The target was SaV-like, with this sequence: MLKQTTTHRPLYEIATEIRRDWSAQKKQFPYAAPYREAMADLTHISDMYGADTAQSVVLYFLSNAASWRGDTAKRIKQELKDIVKANGYKM

The starting antibody Fv, numbered sequentially along each chain, was: VH: QVQLVQSGAEVKKPGSSVKVSCKASGYNVRLSEISWVRQAPGQGLEYLGIIPLPSGKSNYNEKFKGRVTITADKSTSTAYMELSSLRSEDTAVYYCARFFQYDGDLLENIDVWGQGTMVTVSS VL: DVVMTQSPLSLPVTLGQPASISCRSSQSLTLDEENTMLYWFQQRPGQSPRRLIYKASNRDSGVPDRFSGSGSGTDFTLKISRVEAEDVGVYYCMQGVQLPITFGQGTKLEIK

Predicted complex (target, then binder):
Amino acid sequence: MLKQTTTHRPLYEIATEIRRDWSAQKKQFPYAAPYREAMADLTHISDMYGADTAQSVVLYFLSNAASWRGDTAKRIKQELKDIVKANGYKM
Amino acid sequence: QVQLVQSGAEVKKPGSSVKVSCKASGYNVRLSEISWVRQAPGQGLEYLGIIPLPSGKSNYNEKFKGRVTITADKSTSTAYMELSSLRSEDTAVYYCARFFQYDGDLLENIDVWGQGTMVTVSS
Amino acid sequence: DVVMTQSPLSLPVTLGQPASISCRSSQSLTLDEENTMLYWFQQRPGQSPRRLIYKASNRDSGVPDRFSGSGSGTDFTLKISRVEAEDVGVYYCMQGVQLPITFGQGTKLEIK
């Protein structure tokens, strides 16, 4: 099992930026919101979220965020995809 | 293997309530969402609502005017749908399902439906 | 709410012949080039529904390649290139763009 050492900004910082962008768009994105809230409790992609992994939380966020669009959305979605790939997630 | 197993059939009188359970297994369902859909005999599919298990914050189809309550117990990976003030037109098969597709190849492509729970409302 | 309208509602087909089902939405379901939030479900007699097509044109695993989905914006089509006996059932389109999730009325496919 490969151990990733990739540095990334904290997941809770990413969650905060997502929250700000949703506020700026005046939208709530109810499919993705629960996973943004879970990311607000996480720091590193290798962290645990109860019995689950932070990686799973991020993957569920991405899976439910299709309706969240815009330049910020594109950048953050790509950032999160890069984080999970660097942590060993295989496509 | 991912499964959604629902509670058994129910016969109810008008004005009462019914609570249908949906137990998820075979996947990390604590992070998933559960949707509820019903189908009256010979009719199409009708969405009732959705509960994302991490937050437990349900969203409902307004057509049910507050008669539907969807909850979950994360410790048992079980979702519940309660429909109150039952009417004869609420006679239907009630399904729980996970059918929302993720973006691209990020998660396993899982489409899972419960077996359905027949709820019959009659005097 | 997004209204989903299917046609035809009843579709008798000869075995081995093609079938085509139309679905129209009251609002665009296309978010971008890769995100058209239109889904197709099949419900065989006596069974729970199952998803055939996600995001307008992507076949689910285990779905035969004789099934294909196409369309964008507000107009969508499910095609079966060669109908088999096991294809009997009701087909539903569904939009996932906004809550509440809404379905078309269903198209009952029968063998002549």

All structures and binding outcomes here were computational predictions, and none was measured.

The first variant made the replacement heavy G104P in CDR-H3. The starting design had no reliable pose, so the glycine's contacts were unknown. The calculation favored the variant, and it became the best design so far. The proline rested against target L59 and Y60. Because proline restricts a backbone that glycine leaves flexible, it may have held the loop in a shape suited to this helix.

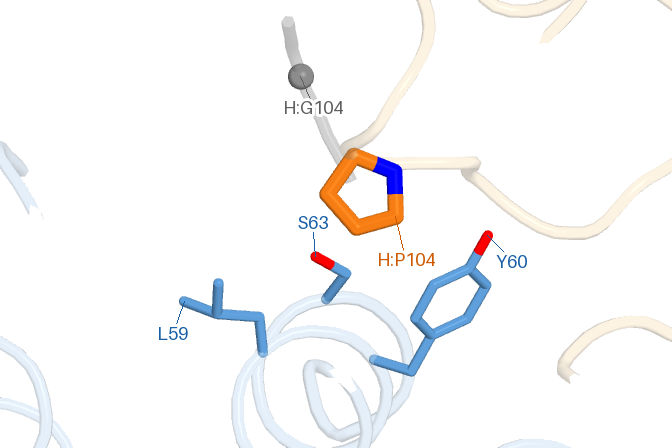
Heavy G104P near target L59, Y60 and S63, with the old binder laid onto the new pose, the old residue gray, the new one orange and the target's residues blue. Only one of the repeated predictions is pictured each time, with dashes for its possible hydrogen bonds; a bond that most other predictions lack is treated as absent in the text.

Heavy N28K and heavy Y102N came next, replacing an asparagine hydrogen-bonded to target D52 and a tyrosine packed against target S63. The calculation was indifferent to the pair, and neither was kept. Heavy K28 made a backbone hydrogen bond with target Y60, while heavy N102 only grazed target S63. CDR-H1 gained contacts with target Y35, V57 and Y60 as CDR-H3 lost some with L59, Y60 and N64, so the shifts may have offset each other.

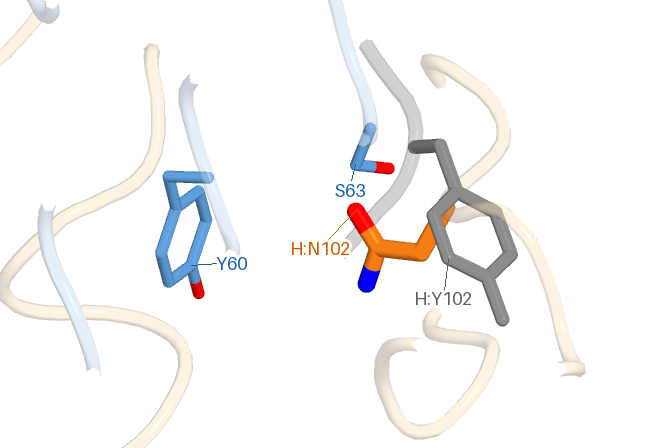
Heavy Y102N beside target Y60 and S63.

Another variant combined heavy L31Y with light L99I. Heavy L31, in CDR-H1, had lain against target D52, S56 and Y60 and made a backbone hydrogen bond with Y35; light L99 had touched target P30. This variant was strongly disfavored and could not be reliably placed on the target. Tyrosine may have fitted the heavy-chain leucine's site poorly, though the effects of the replacements could not be separated.

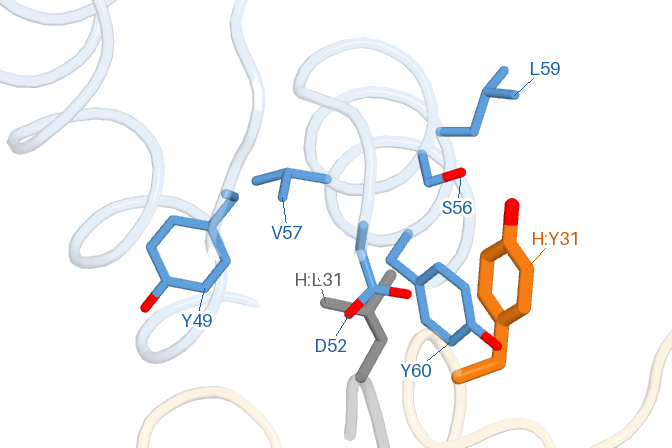
Heavy L31Y, laid onto the earlier design's pose, with target Y49, D52, S56, V57, L59 and Y60.

Heavy L31W then changed only that leucine against target D52, S56 and Y60. The calculation disfavored it, and the pose was again uncertain. The broad, rigid indole probably could not reproduce leucine's fit against the helix.

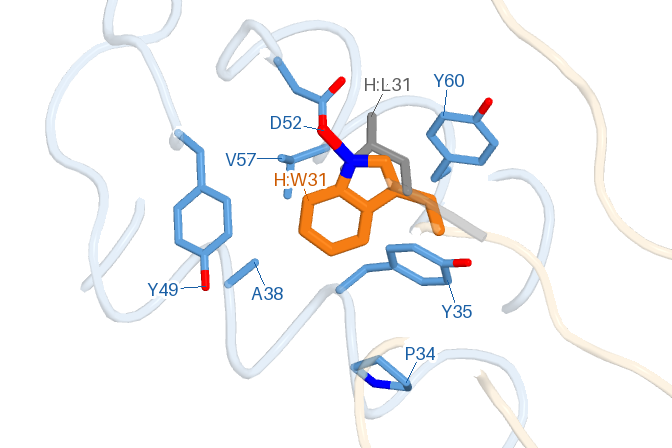
Heavy L31W among target Y35, Y49, D52, V57 and Y60.

With heavy P104I, the proline on target L59 and Y60 gave way to another hydrophobic residue. The replacement was disfavored, leaving no dependable pose. Since both glycine and isoleucine fell short of proline, backbone restraint seemed to matter more here than a nonpolar side chain alone.

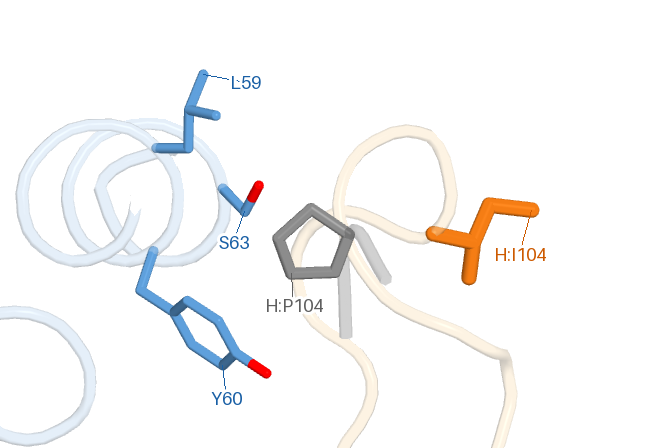
Heavy P104I, laid onto the earlier design's pose, near target L59, Y60 and S63.

Heavy S55V and heavy Y102L altered a CDR-H2 serine touching target P34 and the tyrosine on target S63. The calculation showed no real preference, so the best design so far still carried only heavy G104P. The valine reached target E37 as well as P34, and the leucine kept the S63 contact. Heavy L106 gained contacts with target L62, Y89 and M91, perhaps balanced by the lost hydrogen bond from heavy N28 to target D52 and lost CDR-H3 packing on target L59 and N64.

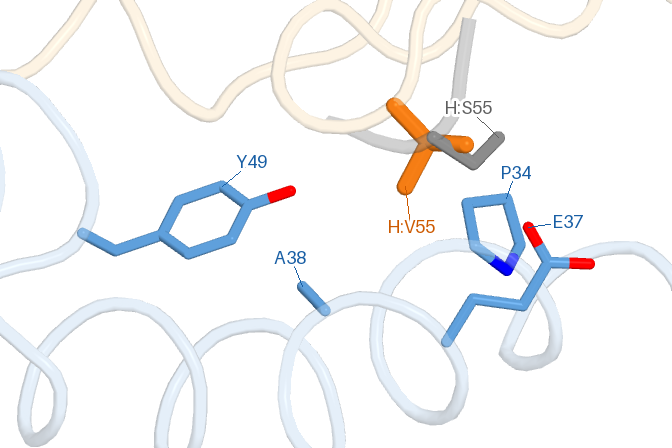
Heavy S55V with target P34, E37, A38 and Y49.

The next variant paired heavy P54I in CDR-H2 with heavy L107I in CDR-H3. The proline had touched target Y35, whereas the leucine had no consistent contact. Favored by the calculation, both replacements were carried forward. Heavy I54 spread across target P34, Y35, A38 and Y49, and heavy I107 settled on target L59 and Y60, although heavy Q101 left target N64 and heavy P104 left target Y60. Better coverage of these largely nonpolar patches was a plausible cause, but neither replacement could be credited alone.

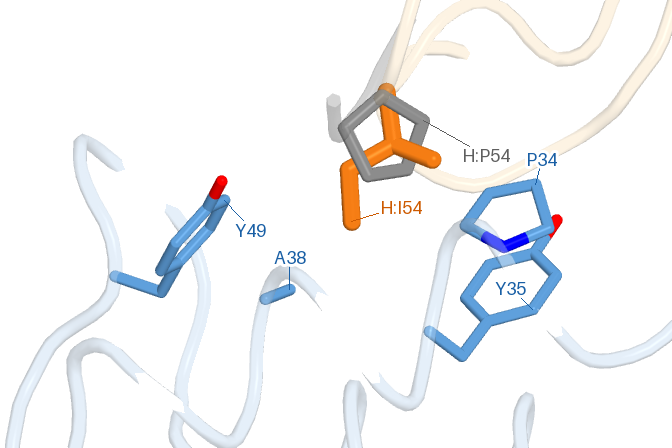
Heavy P54I with target P34, Y35, A38 and Y49.

On that background, heavy L31A shortened the leucine lying against target D52, S56 and Y60. It was disfavored. Alanine made backbone hydrogen bonds with target Y35 and D52 and still touched Y60, but no longer packed against D52 or S56. Heavy E33 gained a hydrogen bond to target Y35, while heavy R30 lost its salt bridge to target D52. A methyl group probably left the site underfilled.

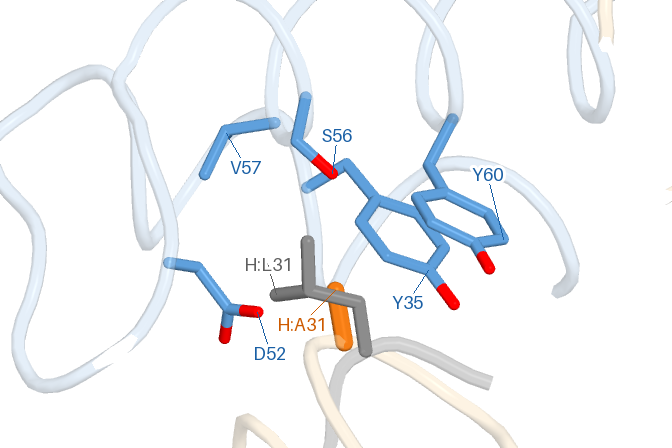
Heavy L31A among target Y35, D52, S56, V57 and Y60.

Heavy L31V put valine in place of the same leucine on target D52, S56 and Y60. The calculation disfavored this strongly and gave no trustworthy pose. Valine is shorter and branches next to the backbone, which suggested that the site depended on leucine's shape as well as its hydrophobicity.

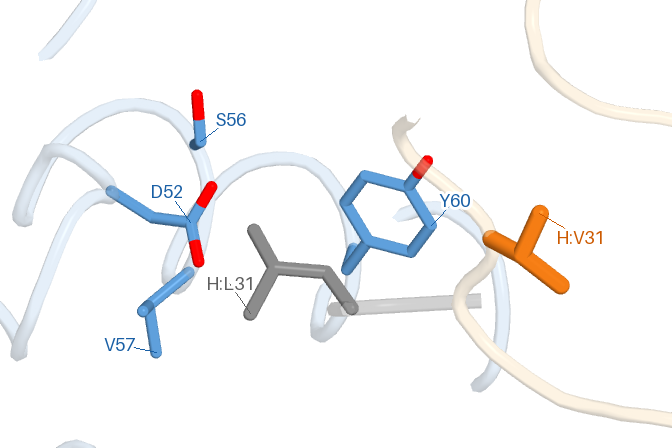
Heavy L31V, laid onto the earlier design's pose, near target D52, S56, V57 and Y60.

Heavy L31Y returned alongside light L99W. The heavy-chain leucine had the same partners as before, and light L99 now lay against target P30 and Y31. The combination was heavily disfavored, and its placement was unresolved. This agreed with a poor fit for aromatic rings at heavy position 31, although the light-chain tryptophan could also have contributed.

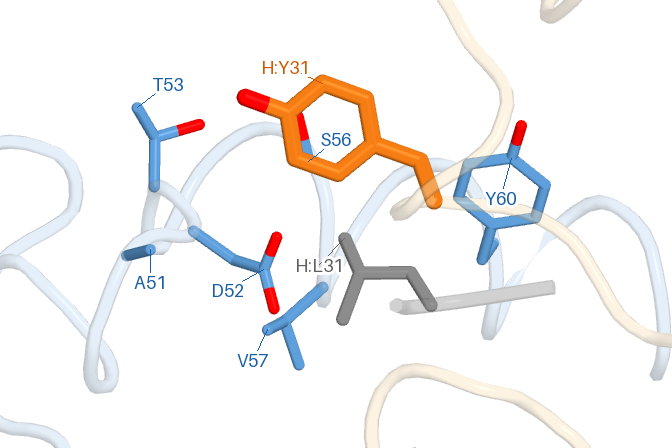
Heavy L31Y with target A51, D52, T53, S56, V57 and Y60.

Heavy N28V replaced an asparagine that by then only brushed target D52 and Y60. The calculation disfavored the valine, which found no lasting partner on the target. Such faint contacts explained little, but a polar side chain may have suited this position better.

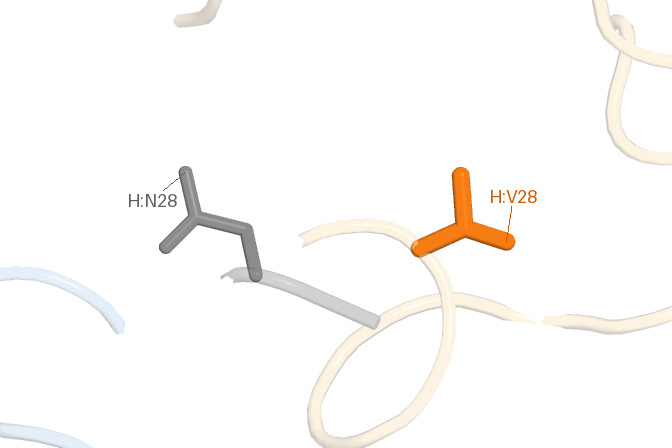
Heavy N28V, with the old binder laid onto the new pose and no target residue close enough to be drawn.

In CDR-L3, light Q98E introduced a negative charge where glutamine had made no regular contact. It was neither favored nor disfavored, and was not retained. The glutamate merely skimmed target Y31, consistent with a peripheral position.

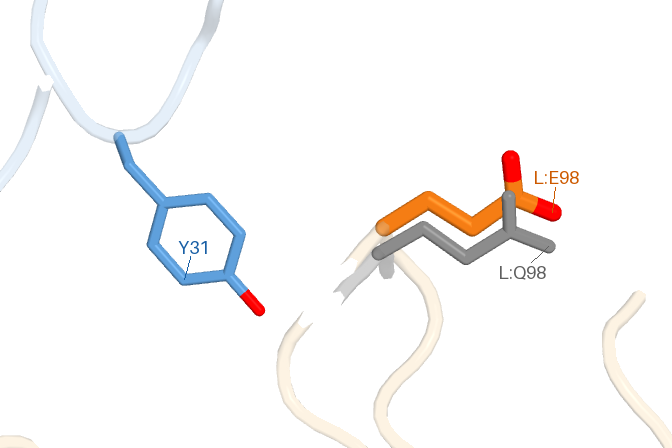
Light Q98E beside target Y31.

Heavy R30K exchanged the arginine salt-bridged to target D52 for another positive residue. The exchange was disfavored by the calculation. Lysine hardly reached D52, so arginine's length and its broad, hydrogen-bonding guanidinium group probably mattered beyond charge alone.

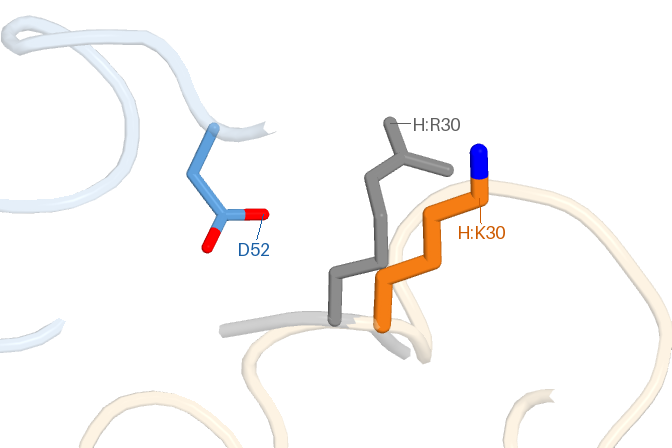
Heavy R30K near target D52, with the old binder laid onto the new pose.

Heavy E33I replaced a CDR-H1 glutamate in marginal contact with target Y35. The calculation strongly favored this variant, making it the best design so far. The isoleucine packed against target Y31 and Y35. Heavy I50 also met target Y31 and heavy N28 hydrogen-bonded to target S56, while light L31 lost its contact with target A66. A nonpolar side chain likely suited the tyrosine rings and avoided the cost of partly burying a charge.

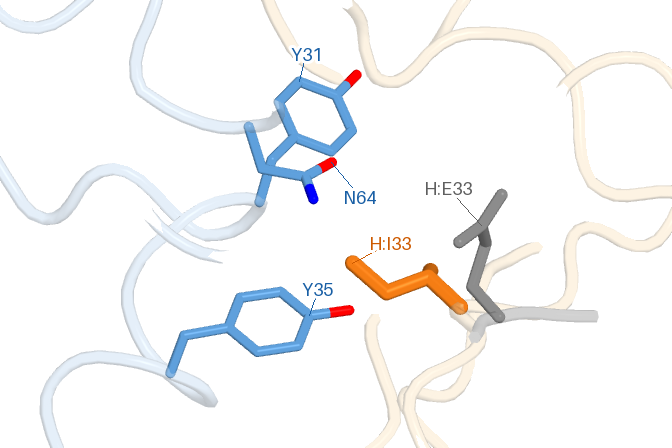
Heavy E33I with target Y31, Y35 and N64.

Heavy L106V was combined with light I101W. The leucine had packed against target L62, S63 and M91, with a backbone hydrogen bond to Y89; the isoleucine had scarcely met target Y31. The pair was disfavored. Valine kept the other contacts but traded target M91 for L59. The tryptophan lay against target Y31, while heavy F100 lost that residue and heavy R98 lost its hydrogen bond to target Y60. Valine's shorter reach, crowding by tryptophan, or both could have been responsible.

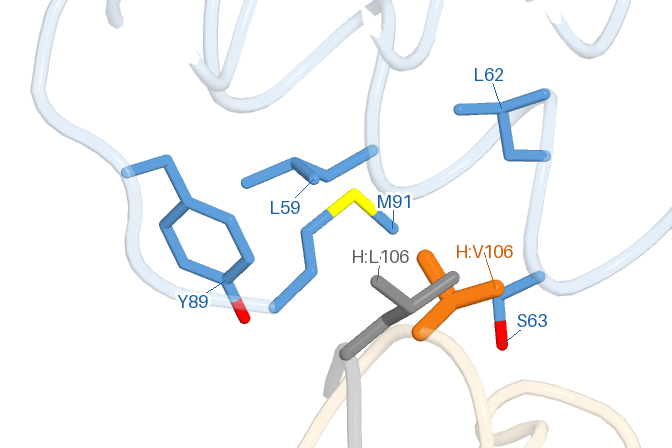
Heavy L106V among target L59, L62, S63, Y89 and M91.

The best design overall, strongly favored over the start and modelled with a confident interface, carried heavy E33I, P54I, G104P and L107I: VH: QVQLVQSGAEVKKPGSSVKVSCKASGYNVRLSIISWVRQAPGQGLEYLGIIPLISGKSNYNEKFKGRVTITADKSTSTAYMELSSLRSEDTAVYYCARFFQYDPDLIENIDVWGQGTMVTVSS VL: DVVMTQSPLSLPVTLGQPASISCRSSQSLTLDEENTMLYWFQQRPGQSPRRLIYKASNRDSGVPDRFSGSGSGTDFTLKISRVEAEDVGVYYCMQGVQLPITFGQGTKLEIK

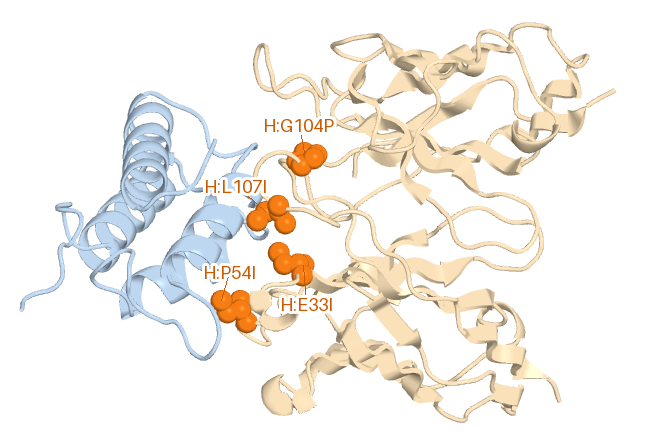
The whole final complex, with the target pale blue, the binder pale orange and the side chains that differ from the start as orange spheres.

The predictions favored closely fitted nonpolar side chains on two target surfaces. Around target P30, Y31, P34, Y35 and Y49, these were isoleucines at heavy 33 and 54, supported by heavy I50, P52 and F100 and light L99. Along the target helix from S56 to S63, they were heavy L31, L106 and I107, with L106 also reaching target M91. The isoleucines at heavy 54 and 107 were only assessed together. Proline was preferred at heavy 104, probably for loop shape, since it was not among the final contacts.

Polar contacts completed the modelled interface. Arginine at heavy 30 paired with target D52, heavy K57 paired with target E37, heavy N28 hydrogen-bonded to target D52 and S56, and heavy R98 to target Y60. Backbone hydrogen bonds tied CDR-H3 to target S63 and Y89, while light L31 and M37 met the target loop at A66, S67 and R69. Heavy 55 and 102 and light 98 appeared tolerant of the replacements tried. The predictions argued against aromatic or shorter residues at heavy 31, glutamate at heavy 33, lysine at heavy 30, valine at heavy 28, glycine or isoleucine at heavy 104, and heavy L106V together with light I101W.